Biochemist: The target is a VRR-NUC domain protein: MNLAKIPADIPVFGDVNFRGKCPLETPEQISFLTLLRREFPDLAEIAVHIRNEGKRSKRQGAQQKAEGMNTGASDIVIPCEPPILIELKRRDHTLSSTSNEQLKYLINAQKLGAFACYALGAVGAMEAVRVWHTTKTAR

The starting nanobody, numbered sequentially, is: QVQLVETGGGLVQPGGSLRLSCTASGFSIRNLVMTWYRQAPGKQRELVAVIMPNEANANYTDSVRGRFTISRDNTKNMVYLQMNSLKPEDTAVYYCNVSSSSSWGQGTQVTVSS

Predicted complex (target, then binder):
Amino acid sequence: MNLAKIPADIPVFGDVNFRGKCPLETPEQISFLTLLRREFPDLAEIAVHIRNEGKRSKRQGAQQKAEGMNTGASDIVIPCEPPILIELKRRDHTLSSTSNEQLKYLINAQKLGAFACYALGAVGAMEAVRVWHTTKTAR
Amino acid sequence: QVQLVETGGGLVQPGGSLRLSCTASGFSIRNLVMTWYRQAPGKQRELVAVIMPNEANANYTDSVRGRFTISRDNTKNMVYLQMNSLKPEDTAVYYCNVSSSSSWGQGTQVTVSS
Repeated sequence: MNLAKIPADIPVFGDVNFRGKCPLETPEQISFLTLLRREFPDLAEIAVHIRNEGKRSKRQGAQQKAEGMNTGASDIVIPCEPPILIELKRRDHTLSSTSNEQLKYLINAQKLGAFACYALGAVGAMEAVRVWHTTKTAR
Repeated sequence: QVQLVETGGGLVQPGGSLRLSCTASGFSIRNLVMTWYRQAPGKQRELVAVIMPNEANANYTDSVRGRFTISRDNTKNMVYLQMNSLKPEDTAVYYCNVSSSSSWGQGTQVTVSS
């Protein structure tokens, strides 16, 4: 993933210097939800994983767009206050990619008040939630 | 090489002040959440303060709130911790890091003693 393309407004959680073999994004997502249930059960109950993967016909894609599905929506959405939006990536960020559509979505959401970020692995995602929790309560 | 170097520690009397500096090299902190941790002898490393990449938004552990201020200078690739009204309980080695890091610098020793 090209970290230089990410503006300073969009935080990256996790060890950006980690390199090596690590789980794929789907196992990391499962691990994140397990950890979230243990530490923040109320958030886990409302967390939504948005799958934009898989093949779609042009007809299916157009219908989803008309129904309000946005291109590049975040992998994980927690509709708390402020909302948490996480693009989950592998622990070794060099093995992951980010699209311009994903980045634009996070930037636009952050401008509207969301806690929008990239997270490297389940550990990075849990740190994002912990920081959200502590910064929400700060004065 | 990827490195975080902490400086500015020392011996200070109770009620005194110190300013710690953290210099990152080999990577940019521009879009990273940065943290200060501390470790007293025989204790686990604990979080002290956290600062978001591009916001004045920071948070602190309760024992330092109102006395410590974390700040950053992304153009210099640096993070700071201003420590006021120091107490003997603040005696520790202080570390700066990115989140979830498995590697740590040498830290900087802060000793608060009369």

Structural biologist: Every structure and binding effect here comes from computation rather than measurement.

Biochemist: The first step is F27->Y + N59->D. In the binder, F27 in CDR1 rests on target N17, while N59 in CDR2 hydrogen-bonds to the backbone of target T134. Would this help or hurt?

Structural biologist: Hurt, by prediction. No reliable pose emerges, so neither edit can be singled out.

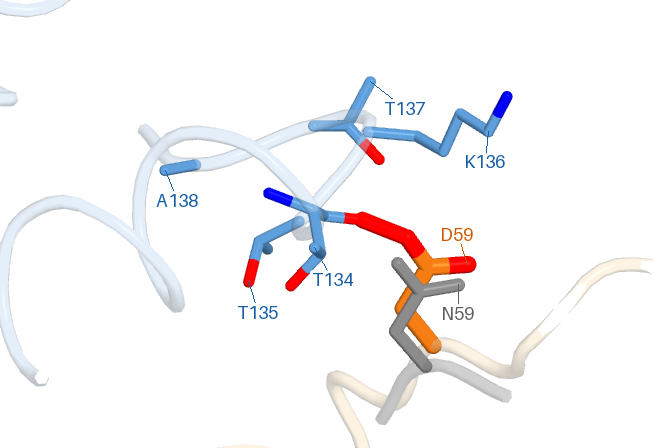
N59->D near target T134 to A138, with the old side chain gray, the new one orange and target residues blue. In every panel, a dashed line is a polar contact in that particular model; the text follows the consensus of the predictions, so the two can differ.

Biochemist: Predict the consequence of N59->Y + S101->I. N59 has that bond to T134, and S101 in CDR3 grazes target D15.

Structural biologist: Probably much stronger engagement in the model, and this becomes the current lead. Y59 lies against target T134, T135 and A138, while I101 only brushes D15 and N17. The ring's broader packing may outweigh the lost bond, though CDR1's hydrogen bonds also rearrange.

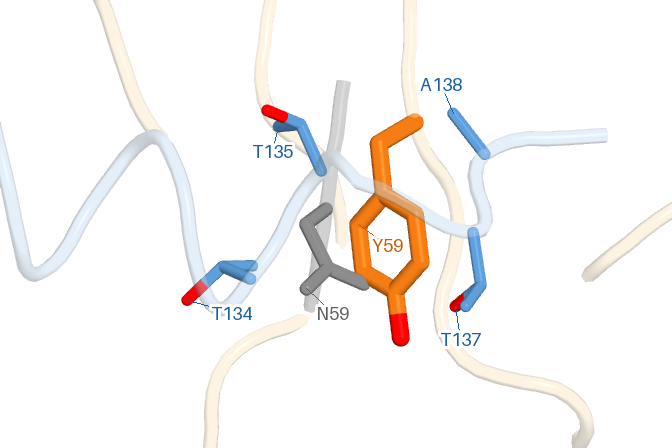
N59->Y with target T134, T135, T137 and A138.

Biochemist: What happens to predicted affinity with F27->L + N31->L? F27 leans on target N17, and N31 in CDR1 hydrogen-bonds to the backbone of target P7, I10 and V12.

Structural biologist: Predicted affinity rises, and both edits carry forward. L31 keeps the backbone bond to V12 and nestles against target L3, I6 and V12, a plausible hydrophobic fit. L27 makes little contact, but neighboring G26 gains a backbone bond to target N17.

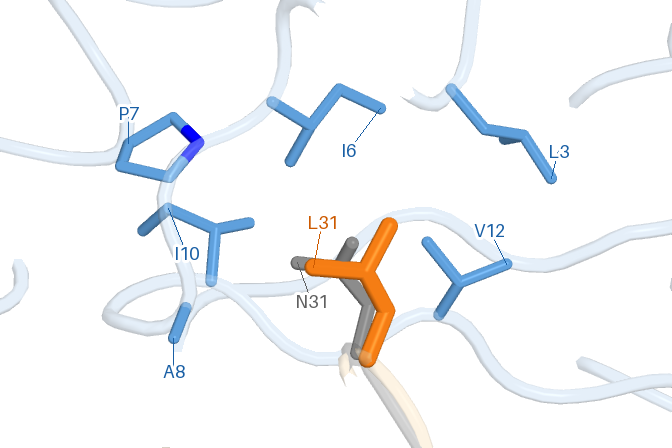
N31->L with target L3, I6, P7, A8, I10 and V12.

Biochemist: Would modelled binding get stronger with P53->E + Y59->R? P53 in CDR2 sits on target A8 and P11, and Y59 now covers target T135, A138 and R139.

Structural biologist: No, it is expected to weaken sharply, with no dependable pose. Both edits put charge into packing sites, and R59 might repel target R139.

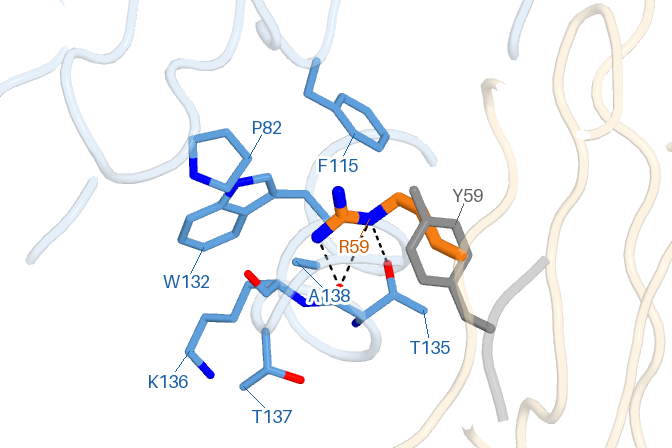
Y59->R with target F115, W132 and T135 to A138.

Biochemist: Is the target predicted to be bound less tightly after L32->E + Y59->L? L32 in CDR1 skims target V12 and V16, and Y59 spans T135, A138 and R139.

Structural biologist: Yes, far less tightly in the prediction, and the complex is too uncertain to read. Glutamate may suit those valines poorly, or leucine may not replace the ring.

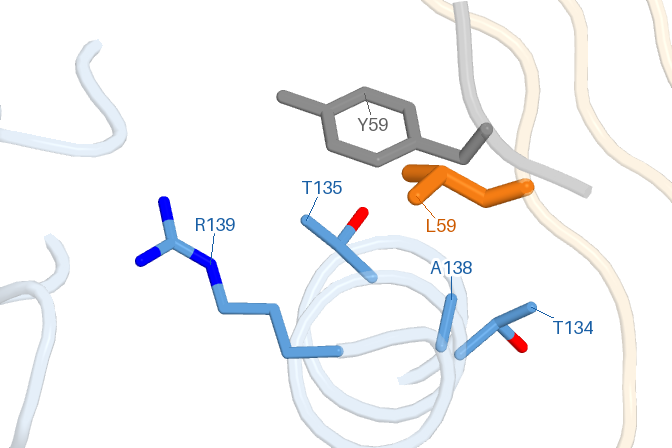
Y59->L with target T134, T135, A138 and R139.

Biochemist: Would N54->Y + S100->T help or hurt? N54 in CDR2 hydrogen-bonds to target D9 and A8's backbone, and S100 in CDR3 grazes target E127.

Structural biologist: Hurt, according to the model. Y54 rests on target D9 and Q110, and T100 on G14 and D15. That packing perhaps fails to repay the lost hydrogen bonds and P53's lost contact with A8.

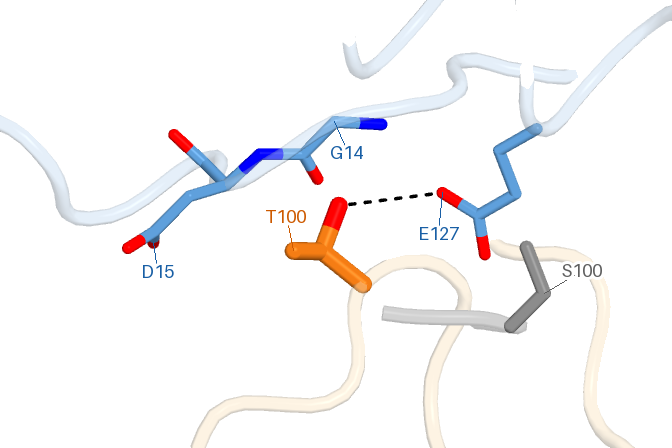
S100->T with target G14, D15 and E127, the old binder laid onto the new pose.

Biochemist: What does L27->P + P53->L do to engagement? L27 brushes target V16 and N17, and P53 contacts A8 and P11.

Structural biologist: Much weaker engagement is predicted, with a shifted pose. L53 meets target D9, I10 and P11, but P27 has no stable contact, and binder G26 and R30 each lose a hydrogen bond. Adding one proline and removing another may reshape both loops.

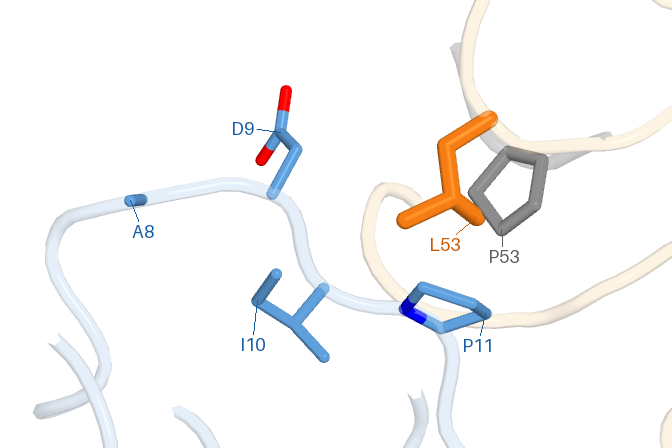
P53->L with target A8 to P11.

Biochemist: What happens to computed affinity with R30->N + L31->D? R30 in CDR1 hydrogen-bonds to the backbone of target L3 and I6, and L31 lies against L3, I6 and V12.

Structural biologist: Computed affinity falls steeply, leaving no trustworthy pose. Asparagine probably lacks arginine's reach, and aspartate would bring negative charge to nonpolar side chains and backbone carbonyls.

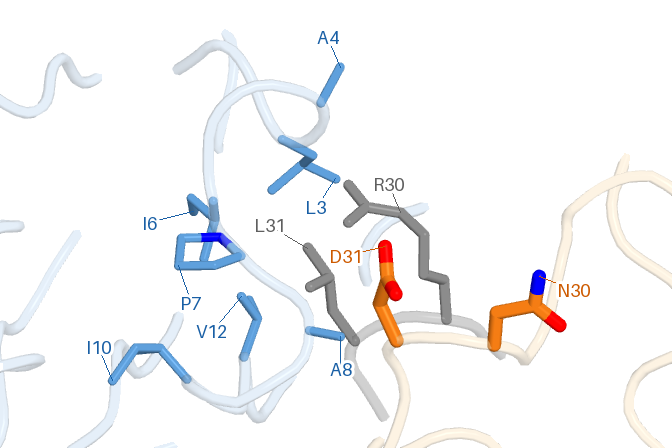
R30->N + L31->D with target L3, A4, I6, P7, A8, I10 and V12.

Biochemist: Would Y59->A + S99->K + I101->E be expected to strengthen binding? Y59 covers target T135, A138 and R139. In CDR3, S99 hydrogen-bonds to target E127, which I101 just reaches.

Structural biologist: No, it is predicted to weaken instead. A59 retains only T135, K99 lies against E127 without the hydrogen bond, and E101 makes no lasting contact. Losing the ring's surface is one likely cost.

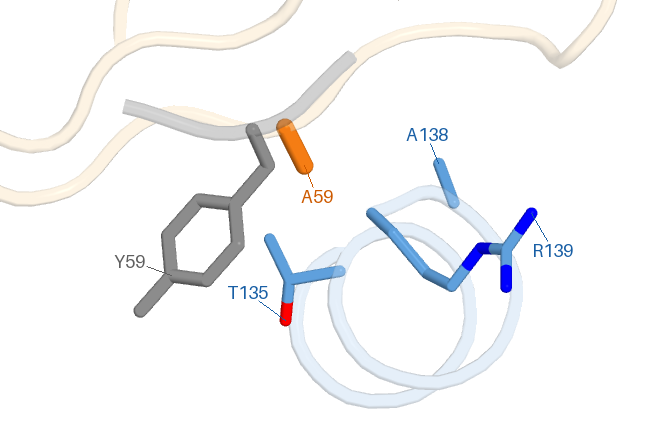
Y59->A with target T135, A138 and R139.

Biochemist: Will predicted binding be looser after L32->S + S99->N? L32 skims target V12 and V16, and S99 bonds to E127.

Structural biologist: Yes, looser in the model. S32 loses touch with the target, N99 only grazes E127 and V131, and binder L31 slips off target L3. L32 may help support CDR1.

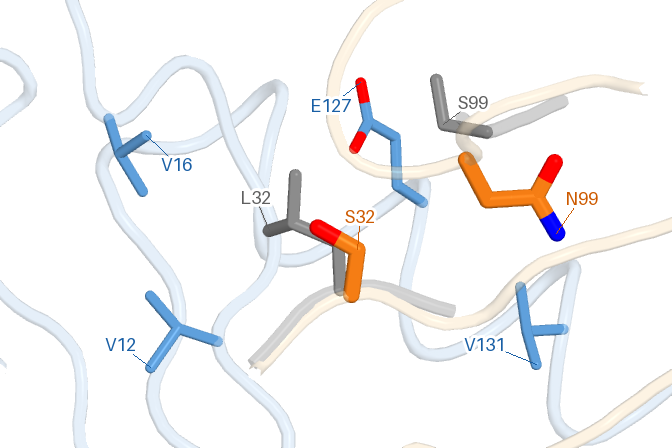
L32->S + S99->N with target V12, V16, E127 and V131.

Biochemist: Would L27->Y + M52->W help or hurt? L27 lightly meets target V16 and N17, and M52 in CDR2 presses on target F115.

Structural biologist: Hurt, the prediction says. Y27 rests on N17, and W52 spreads over target P11, F115, V131 and T135. Yet framework residues Y60 and R65 lose target R139, and binder V33 loses V131, so the bulk may displace its neighbors.

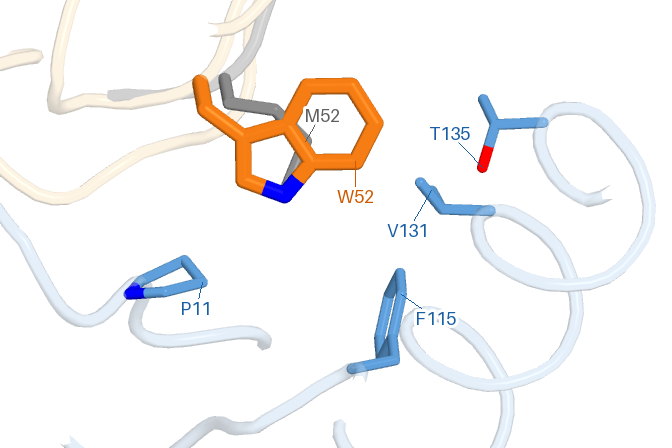
M52->W with target P11, F115, V131 and T135.

Biochemist: Predict the effect of L27->F + Y59->N, restoring two starting residues. L27 sits by target V16 and N17, and Y59 on T135, A138 and R139.

Structural biologist: Probably much weaker engagement, going by the model. F27 returns to N17 and N59 bonds to T134's backbone again, but binder G26, N54 and Y60 lose their backbone bonds. The current lead's pair seems to seat the loops better.

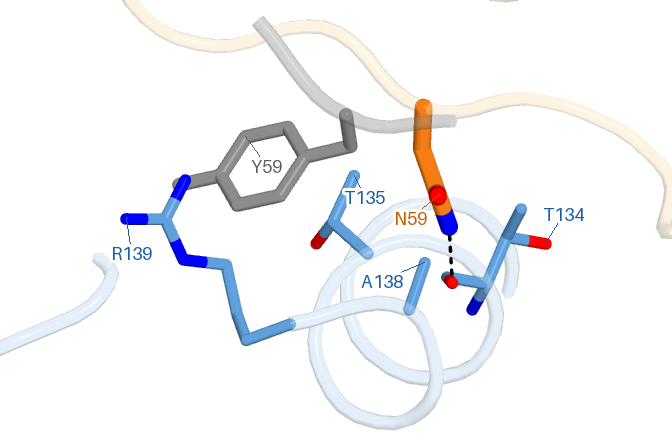
Y59->N with target T134, T135, A138 and R139.

Biochemist: What happens to modelled affinity with R30->M + V50->Y? R30 holds the backbone of target L3 and I6, and V50 in CDR2 grazes target T134.

Structural biologist: Predicted affinity drops heavily, and no convincing pose remains. Methionine cannot donate arginine's hydrogen bonds, and tyrosine may crowd the target's helix.

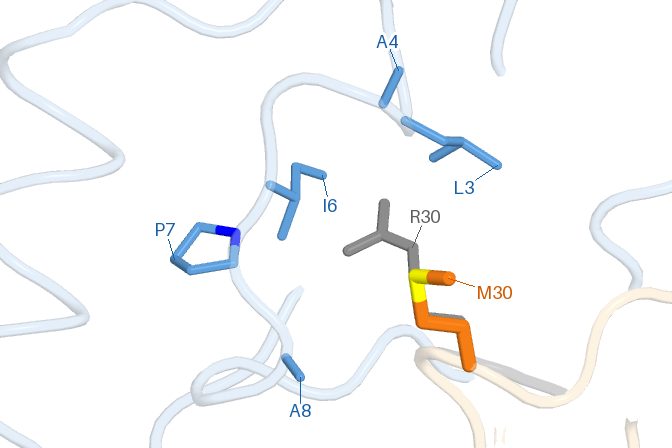
R30->M with target L3, A4, I6, P7 and A8, the variant laid onto the earlier design's pose.

Biochemist: Would R30->H + S99->T make computed binding stronger? R30 bonds to target L3 and I6, and S99 to E127.

Structural biologist: No, much weaker by prediction. Those bonds vanish: H30 just reaches target A8, and T99 skims F13, E127 and V131. Histidine is probably too short to stand in for arginine.

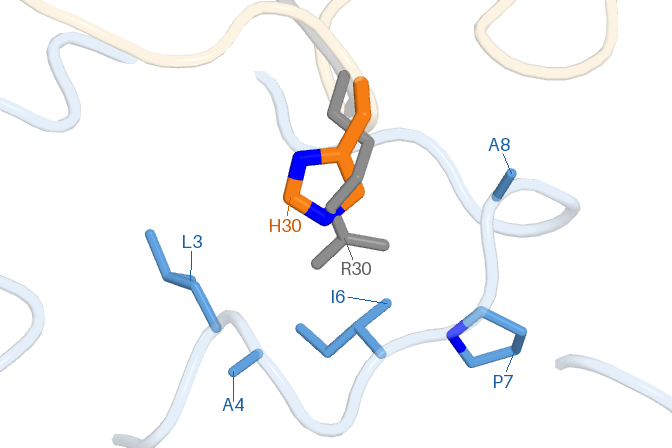
R30->H with target L3, A4, I6, P7 and A8.

Biochemist: Is the target expected to be held less tightly after L32->I + S100->E? L32 brushes target V12 and V16, and S100 brushes E127.

Structural biologist: No, about equally tightly in the model, so the current lead stays. I32 behaves like leucine. E100 adds packing against target G14, D15 and E127, possibly offset by repulsion from D15.

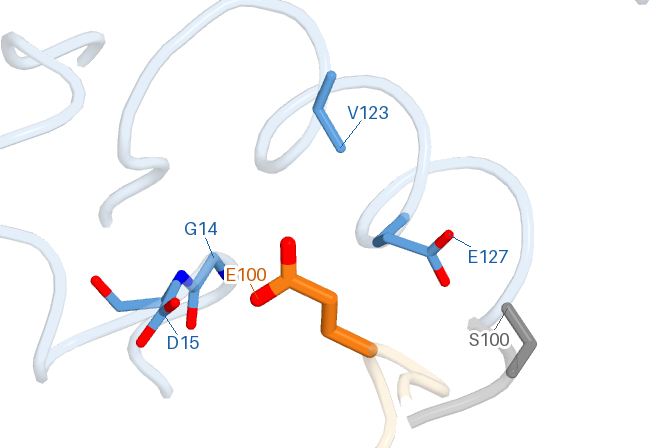
S100->E with target G14, D15, V123 and E127, the old binder laid onto the new pose.

Biochemist: Would L31->N + E55->P + S99->V help or hurt? L31 contacts target L3, I6 and V12, E55 in CDR2 has no regular partner, and S99 bonds to E127.

Structural biologist: Help, by prediction, and all three edits are kept. N31 regains its bonds to the backbone of target P7 and I10. V99 settles against target F13, E127 and V131, which may favor a small nonpolar side chain. P55 stays off the target, so contacts don't explain any part it plays.

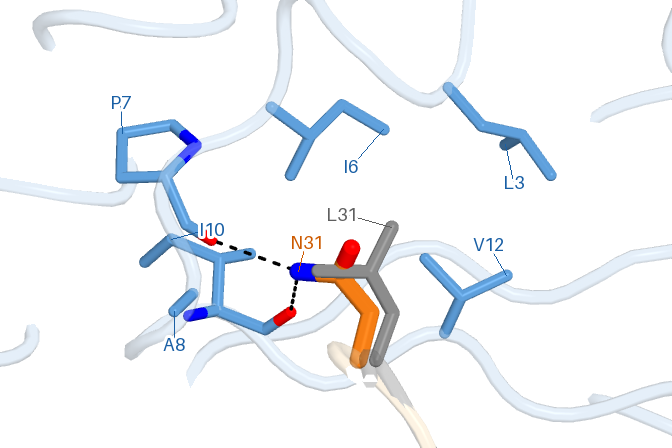
L31->N with target L3, I6, P7, A8, I10 and V12.

Biochemist: Which design is best overall?

Structural biologist: That one, predicted to bind far better than the start. It carries F27->L + E55->P + N59->Y + S99->V + S101->I: QVQLVETGGGLVQPGGSLRLSCTASGLSIRNLVMTWYRQAPGKQRELVAVIMPNPANAYYTDSVRGRFTISRDNTKNMVYLQMNSLKPEDTAVYYCNVVSISSWGQGTQVTVSS

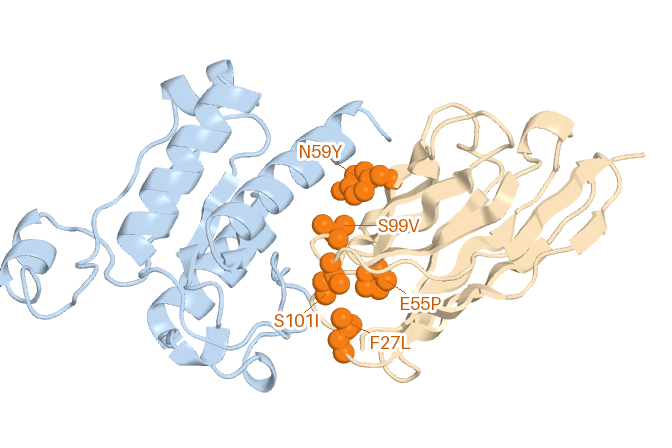
The final complex, with the target pale blue, the binder pale orange and side chains differing from the start as orange spheres.

Biochemist: So what does this target want from a binder?

Structural biologist: The edits came in groups, so individual preferences are inferences. In CDR1, the predictions favor a long hydrogen-bond donor, R30, for the backbone of target L3 and I6. Binder position 31 takes asparagine for backbone bonds or leucine for packing, with leucine at 27 and a branched hydrophobe at 32.

Elsewhere they favor binder V33 and V99 against target F13 and V131, M52 on target F115, P53 by target P11, and the Y59 ring along target T135, A138 and R139. They discourage replacing R30 or Y59, putting acids at binder positions 31, 32 or 53, and adding bulky aromatics at 27, 50, 52 or 54.